The target is a gamma-glutamylcyclotransferase family protein from Desulfobulbus, or possibly one domain of it, and the binder is a 92-residue helical minibinder. All structures and effects on binding here are inferred by computation, not observed.

Target sequence: MNQFLFVYGTLKQGFPNHSLMKGAYCIGAGHTARKFAMYKHVVPYVIKGQAVTHIHGEVYSIHPSMLETLDLFEGNPVWNCRELVDVVLDADASQVSAWMYFSDTAVGDLVESGVYTRD

Starting binder: DEFFDELFDELFKILKEEMKERIKEGGVPLTPELQEFLELMAKHFAARITSLVMEEMKKNPGLTEEEIEEMMRKIIQKVIDATIDFVVKQQQ

Predicted complex (target, then binder):
Amino acid sequence: MNQFLFVYGTLKQGFPNHSLMKGAYCIGAGHTARKFAMYKHVVPYVIKGQAVTHIHGEVYSIHPSMLETLDLFEGNPVWNCRELVDVVLDADASQVSAWMYFSDTAVGDLVESGVYTRD
Amino acid sequence: DEFFDELFDELFKILKEEMKERIKEGGVPLTPELQEFLELMAKHFAARITSLVMEEMKKNPGLTEEEIEEMMRKIIQKVIDATIDFVVKQQQ
């Protein structure tokens, strides 16, 4: 049974690590229902404990086996954890429960918009 | 800035080469797809370790070079082991 994953960083379409999403089906763009803080130093770091802005990204339907690859990539349990969060889809404002990776450590500068962009 | 750029480059080189050597020693064919995956993982881990070191040095200005190197060595080994275990498991 497929699950949903919300990605907001380098796994997004057009970003360097998107190839790791091969085989996943993009549901569409969305944003987190709750507010978090995104920091950036080369890559983004999203912190649970700070309510700054909605985080923007993309929702994918993924086979559960992909979570093993993605957990390795995101450094779970070394640096990150993943939790289910509510995501509001941009196209129709519907909500889905999706996995999202969070960092224990804020690194770099605050991204006030909650939108990770390439430099 | 220059210190962290050099750290990233060195970590990327170490991670990439050590993971490739471990895969070869394990008898797993080093296909172009696997090489690409390992390079992607090495680059990502190098960036994350560099950022972690930067943050730790900010929090603890008294850290010695030896303490930083030991911290990095432990993390490097952990991520290499995790990657190799993952790759070997995929062969089964």
């Amino acid at each position: 049974m497929n699950q949903f994953l919300f990605v907001y960083g380098t796994l997004k379409q057009g970003f360097p690590n998107h190839s790791l999403m091969k085989g996943a089906y993009c549901i569409g763009a969305g944003h987190t229902a709750r507010k978090f803080a995104m920091y950036k130093h080369v890559v983004p770091y999203v912190i649970k404990g700070q309510a700054v802005t909605h985080i923007h990204g993309e929702v994918y339907s993924i086979h559960p086996s992909m979570l093993e690859t993605l957990d390795l990539f995101e450094g779970n349990p070394v640096w990150n954890c993943r939790e289910l969060v509510d995501v509001v889809l941009d196209a129709d404002a519907s909500q889905v429960s999706a996995w999202m990776y969070f960092s224990d450590t804020a690194v770099g500068d605050l991204v006030e918009s909650g939108v990770y962009t390439r430099d | 800035d220059e210190f962290f750029d050099e750290l990233f480059d060195e970590l990327f080189k170490i991670l990439k080469e050590e993971m490739k050597e471990r895969i070869k020693e394990g008898g797993v064919p080093l296909t172009p797809e696997l090489q690409e995956f390992l390079e992607l993982m090495a680059k990502h881990f190098a960036a994350r370790i560099t950022s972690l070191v930067m943050e730790e040095m900010k929090k603890n200005p008294g850290l010695t070079e030896e303490e930083i190197e030991e911290m990095m060595r432990k993390i490097i080994q952990k991520v290499i082991d995790a990657t190799i275990d993952f790759v070997v498991k995929q062969q089964q």

The binder sits on the target through its second and third helices. Its Phe37, Leu40, Met41, His44 and Phe86 cover a helical patch around target Leu20, Leu72 and Phe73. Binder Phe45, Arg48, Ile49, Ile75 and Val79 surround Trp79 on a target loop, while binder Ser51 and Met54 reach target His41. The starting design is the first lead, and each new design is built on the current lead and compared with it.

## Design 1

What does F37K + K89R do to predicted binding?

Result: It is predicted to weaken binding greatly, and the swaps are dropped. Binder Phe37 lay against target Leu20, and Lys89 formed a salt bridge with target Glu68. The variant cannot be placed reliably. Arginine keeps the charge at 89, so a charged lysine facing a hydrophobic leucine is the likelier problem.

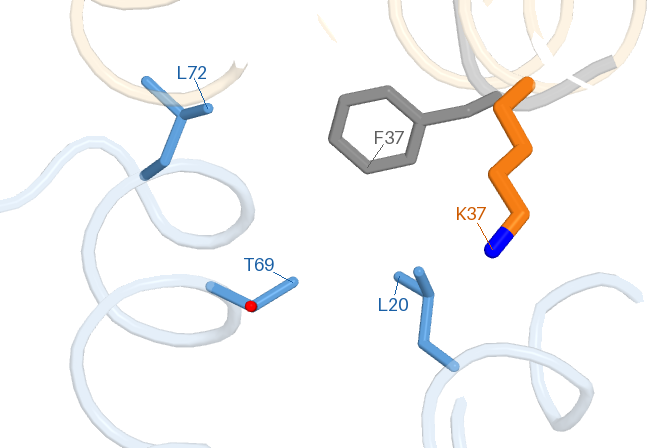
F37K near target Leu20, Thr69 and Leu72, with the variant laid onto the earlier pose (old side chain gray, new orange, target blue). Each close-up shows one of several predicted models, with close polar atoms joined by dashes; the discussion ignores those that don't recur across predictions.

## Design 2

How does H44W + S51Q + E55N, all on helix 2, compare?

Result: It ranks far worse, leaving the lead unchanged. Binder His44 hydrogen-bonded to the backbone of target Phe73, Ser51 to target His41 and Tyr45, and Glu55 touched target Thr105. No dependable pose emerges. The larger side chains at 44 and 51 may not fit where those bonds formed.

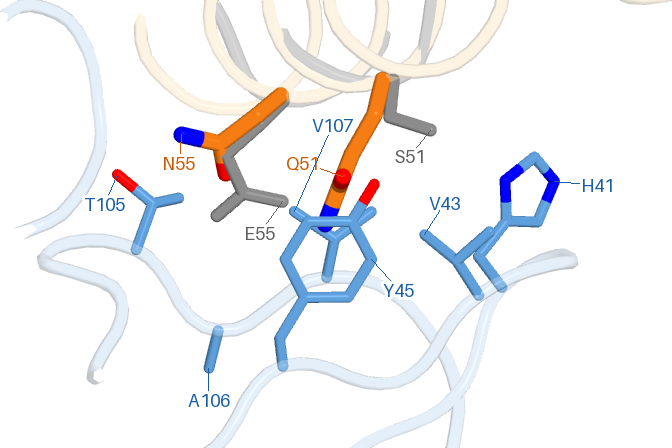
S51Q + E55N near target His41, Tyr45, Thr105 and Val107, with the variant laid onto the earlier pose.

## Design 3

What follows from M41I + K78P + K89Y?

Result: This is a much poorer predicted binder and is set aside. Binder Met41 rested on target Leu72 and Phe73, Lys78 on target Val78, and Lys89 paired with target Glu68. The new arrangement is uncertain. Proline lacks a backbone NH and may disrupt helix 3, though its effect is not isolated.

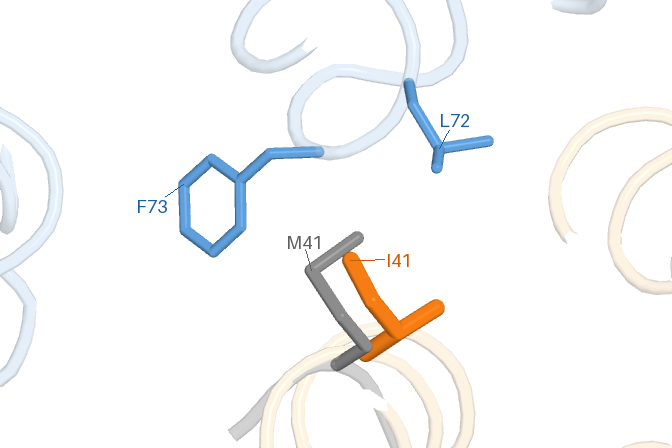
M41I beside target Leu72 and Phe73.

## Design 4

Where does F37M + M41I + F86R rank?

Result: It ranks worse and is not kept. Binder residue 37 moves from target Leu20 to Thr69, and Ile41 holds target Leu72 but loses Phe73. Arg86 gains a salt bridge to target Asp71 and a hydrogen bond to the Asn76 backbone, giving up Glu68 and Thr69. Binder Leu40 also leaves target Phe73, and His44 loses its hydrogen bond. The new polar links apparently cannot repay these losses.

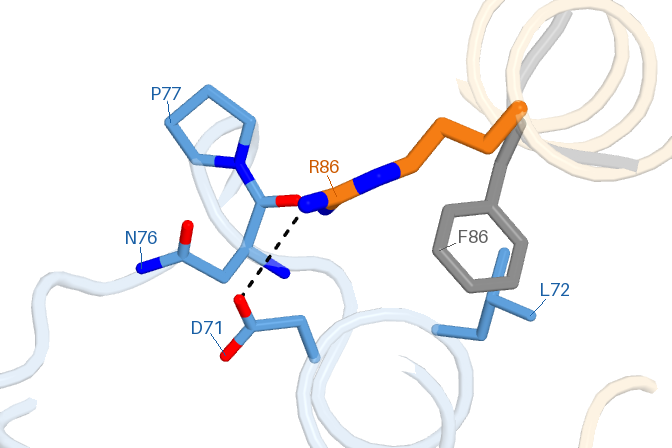
F86R near target Asp71, Leu72 and Asn76, with the old binder laid onto the new pose.

## Design 5

How do the neighboring swaps H44N + F45L fare?

Result: The design is inferior by the score, so the lead stands. Binder Asn44 preserves histidine's hydrogen bond to the target Phe73 backbone. Leu45 still meets target Trp79 but misses Leu72, which phenylalanine reached. Binder Leu40 loses target Phe73, and Arg48 loses target Tyr45 and Asn80, suggesting a looser interface center.

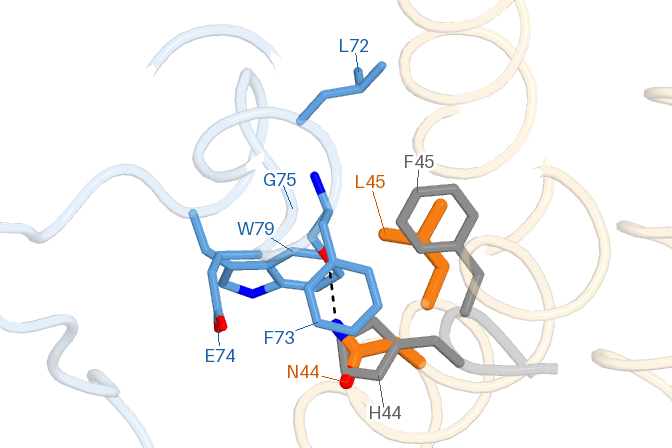
H44N + F45L beside target Leu72, Phe73 and Trp79.

## Design 6

What is the effect of S51V + M54N + V79I?

Result: Predicted binding is far weaker, and the swaps are discarded. Binder Ser51 and Met54 both met target His41, and Val79 touched target Trp79. The variant has no trustworthy placement. Valine cannot make serine's side-chain hydrogen bonds, one plausible cause among three changes.

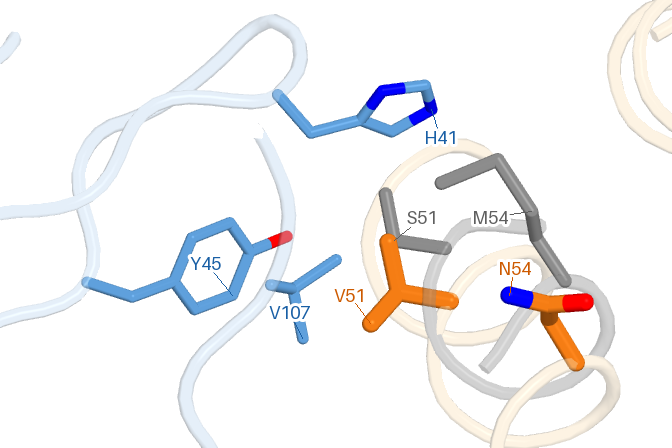
S51V + M54N near target His41, Tyr45 and Val107.

## Design 7

How does R48L + F86Y measure up?

Result: It is a poorer predicted binder and goes no further. Binder Arg48 lay against target Tyr45 and Trp79 and hydrogen-bonded to Asn80 and the Glu74 backbone. The shorter, nonpolar leucine retains only Trp79. Binder Tyr86 keeps phenylalanine's contacts and adds a hydrogen bond to target Thr69, so position 48 is the likelier cause.

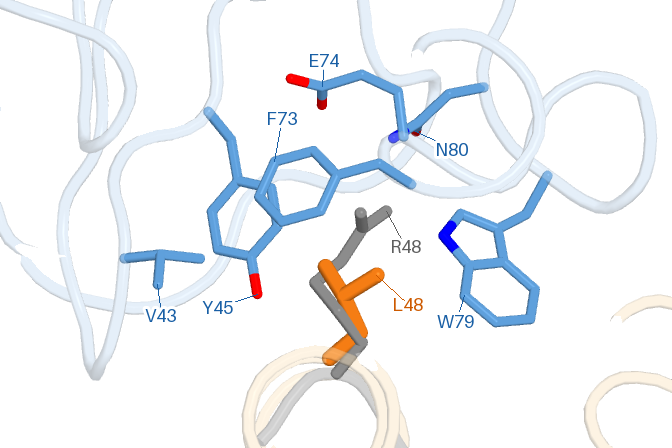
R48L among target Tyr45, Glu74, Trp79 and Asn80.

## Design 8

What happens with M54I + K89H?

Result: The design ranks about level with the current lead, which stays. Binder Ile54 only grazes target His41, where methionine sat firmly, and His89 loses the salt bridge to target Glu68. Meanwhile binder Phe4 settles against target His41 and Val42. Either the lost contacts matter little or this gain offsets them.

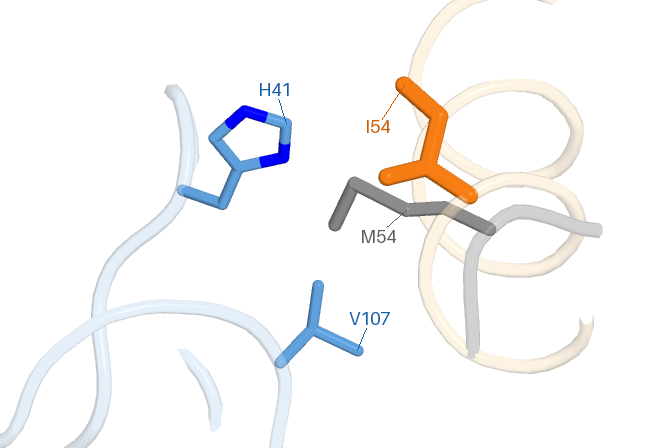
M54I near target His41 and Val107.

## Design 9

How does F4Y + V79R, on helices 1 and 3, compare?

Result: It is far superior by the score and becomes the current lead. Binder Phe4 had no lasting target contact, whereas Tyr4 lies against target His41 and Val42. Arg79 touches target Trp79, as valine did, and arginine's flat, charged tip can suit an aromatic ring. The salt bridge from binder Lys89 disappears. Either swap could be responsible, and Phe4 made similar contacts in Design 8 without a net gain.

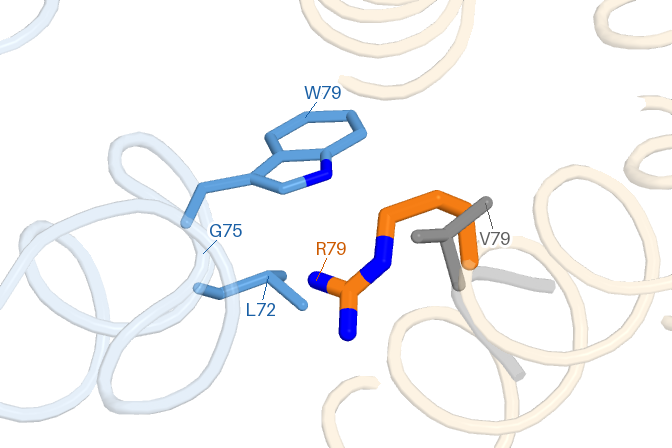
V79R near target Leu72, Gly75 and Trp79.

## Design 10

What does R48F + A82V do?

Result: It ranks much worse, and neither swap is retained. In the current lead, binder Arg48 lies against target Tyr45 and Trp79 and forms a salt bridge with Glu74, while Ala82 just brushes target Leu72. The variant's position is unresolved. A rigid, uncharged ring probably cannot replace arginine here, though valine might also crowd the interface.

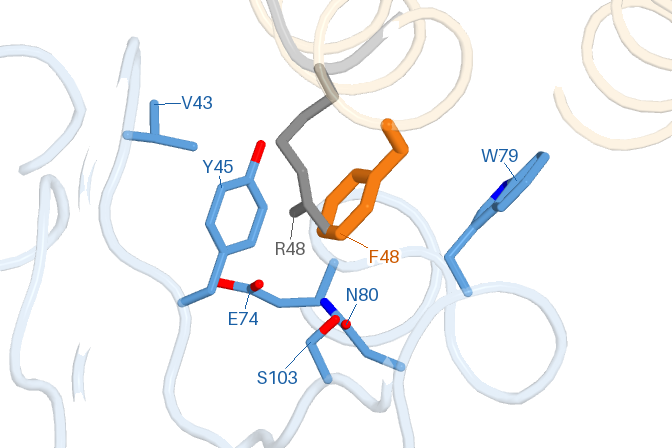
R48F among target Tyr45, Glu74, Trp79 and Asn80.

## Design 11

Where does M41L + Q90K + Q91S rank?

Result: It is a better predicted binder and takes over as lead. Binder Leu41 keeps methionine's contacts with target Leu72 and Phe73 but drops Leu20, and binder Phe45 loses target Leu72. Positions 90 and 91 were at most marginal contacts and now have no steady partner. Leucine suits both a helix and a hydrophobic patch, but the contacts do not explain the gain.

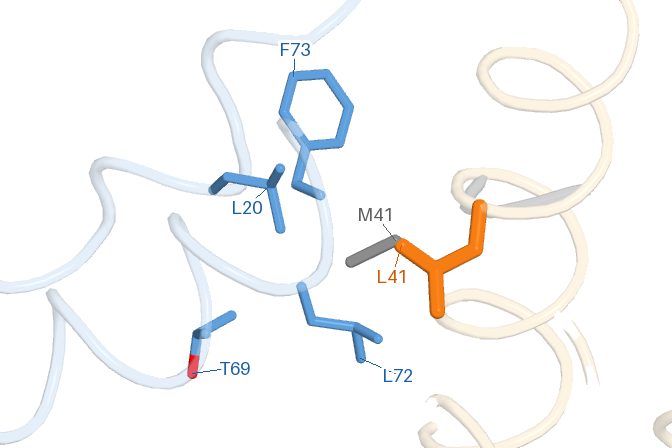
M41L near target Leu20, Leu72 and Phe73.

## Design 12

What comes of adding two hydroxyls with F8Y + F45Y?

Result: The score is essentially unchanged, and the lead stays. Binder position 8 remains without steady target contact. Binder Tyr45 keeps target Trp79 and exchanges contact with Phe73 for a hydrogen bond to the Leu72 backbone, apparently an even trade.

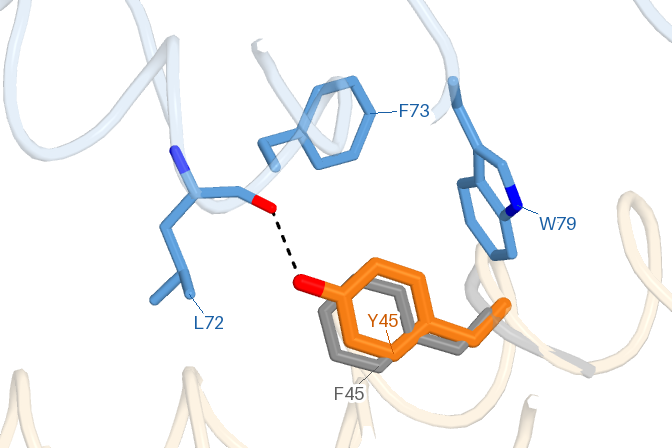
F45Y beside target Leu72, Phe73 and Trp79.

## Design 13

How does L40F + R48N + M54A fare?

Result: It is predicted to weaken binding sharply and is dropped. Binder Phe40 keeps target Leu20 but trades Phe73 for Asn17. The shorter Asn48 loses target Trp79 and only skims Tyr45, and Ala54 scarcely reaches target His41. Binder Phe45 also loses target Phe73 and Trp79, so packing seems to loosen across the site.

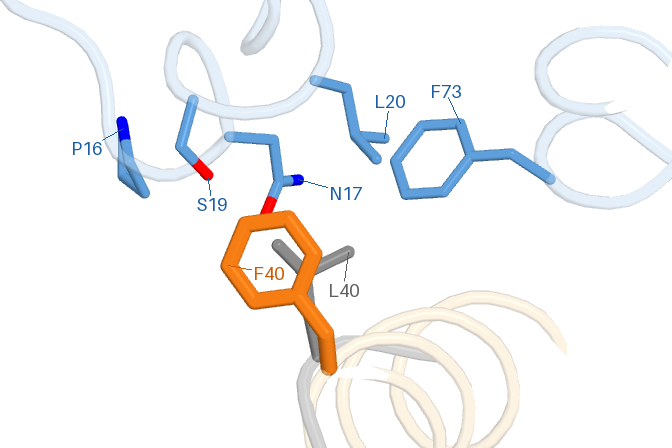
L40F near target Asn17, Leu20 and Phe73.

## Design 14

What is the effect of G26E + H44Q?

Result: Predicted binding is about the same, so the lead is retained. Binder position 26 has no steady target contact before or after. Gln44 reproduces histidine's packing and backbone hydrogen bond at target Phe73, although binder Phe45 loses that residue. An amide evidently can stand in for the ring.

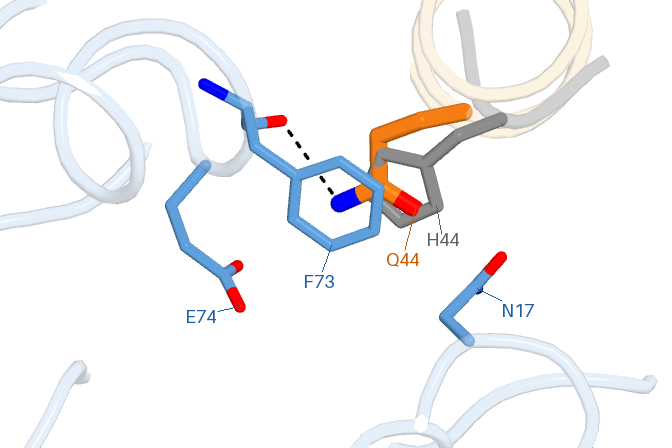
H44Q near target Asn17, Phe73 and Glu74.

## Design 15

How does F37H + R48D + I75S compare?

Result: It is far inferior by the score and is discarded. Binder Phe37 covered target Leu20, Thr69 and Leu72, while Arg48 and Ile75 flanked target Trp79. No reliable pose is found. All three swaps remove nonpolar surface, and aspartate may also be repelled by target Glu74.

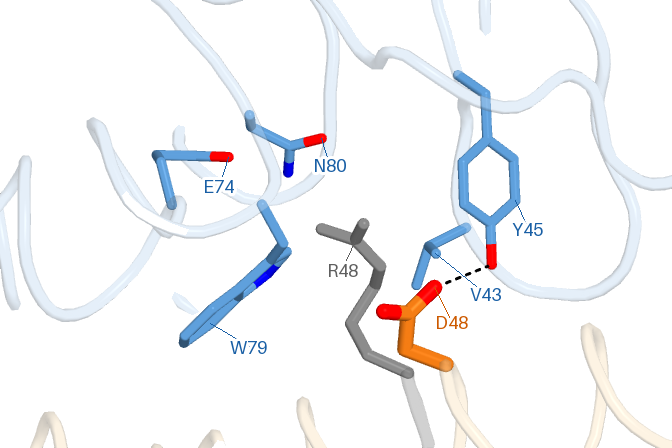
R48D among target Tyr45, Glu74, Trp79 and Asn80.

## Design 16

What follows from I75N + K89R on helix 3?

Result: The design ranks roughly even, and the lead holds. Binder Asn75 replaces isoleucine's packing on target Trp79 with a hydrogen bond, which seems to compensate. Position 89 has no steady partner with either side chain. That K89R is tolerated here adds to the suspicion of F37K in Design 1.

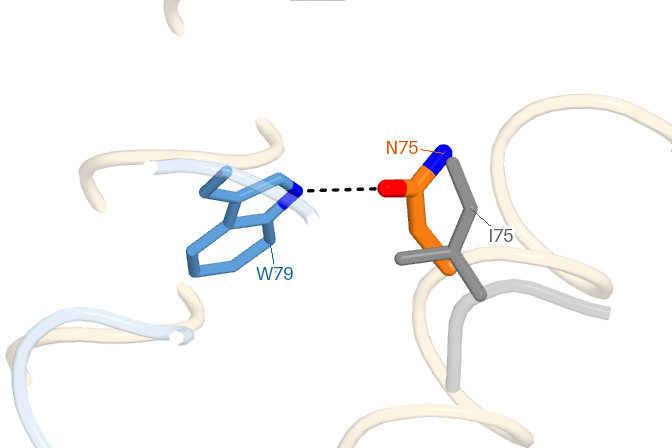
I75N beside target Trp79.

## Design 17

How does F37W + F86M measure up?

Result: It is a far poorer predicted binder and is not adopted. Binder Trp37 touches only target Leu72, losing Leu20 and Thr69, and Met86 loses target Glu68. Binder Leu40 and Leu41 shed contacts too, despite a new salt bridge from Arg48 to target Glu74. The bulky tryptophan may pry the hydrophobic patch apart.

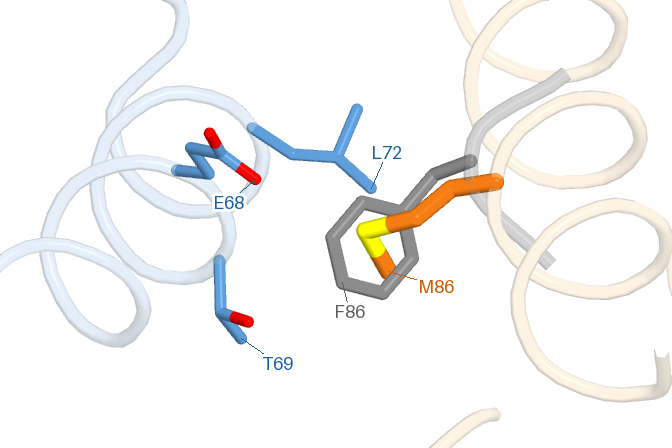
F86M beside target Glu68, Thr69 and Leu72.

## Design 18

What does F45I + R48I + I49Q do?

Result: It ranks worse, and the lead is unchanged. All three binder positions formerly touched target Trp79. Now Ile45 and Gln49 have no steady partner, and Ile48 only brushes target Val43 and Tyr45. Binder Arg79 gains hydrogen bonds to the backbone of target Leu72 and Phe73, apparently too little to make up for uncovering the tryptophan.

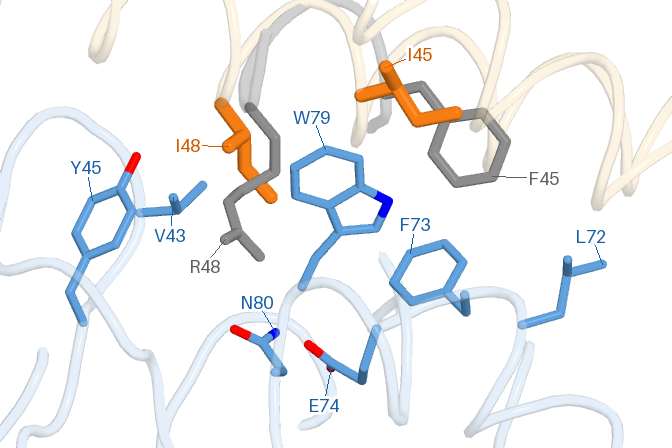
R48I + F45I near target Tyr45, Phe73 and Trp79.

## What this target wants

The best design is Design 11, which carries F4Y + M41L + V79R + Q90K + Q91S. It ranks far better than the start, and its interface is predicted with confidence.

Final binder: DEFYDELFDELFKILKEEMKERIKEGGVPLTPELQEFLELLAKHFAARITSLVMEEMKKNPGLTEEEIEEMMRKIIQKRIDATIDFVVKKSQ

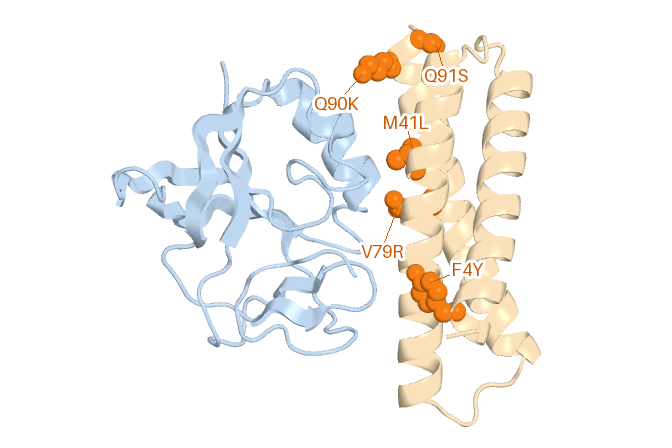
The final complex, with the target pale blue, the binder pale orange and side chains that differ from the start as orange spheres.

Because swaps always came in groups, preferences at single positions are inferences. The predictions favor close hydrophobic cover of target Leu20, Leu72 and Phe73 by binder Phe37, Leu40, Leu41 and Phe86. Binder position 44 suits a medium-sized hydrogen-bond donor, histidine or glutamine, facing the target Phe73 backbone.

Around target Trp79, they favor an aromatic ring at binder position 45, isoleucine at 49, and arginine at 48 and 79, with isoleucine or asparagine at 75. At target His41, they favor a small hydrogen-bonding serine at binder position 51, alongside Tyr4 and a sizable hydrophobic residue at 54. A salt bridge from binder position 89 appears dispensable.

The predictions argue against replacing binder Arg48, Phe37, Phe86 or Ser51, since every design that did so ranked worse. They also discourage proline within helix 3, and giving up central packing in exchange for new polar contacts.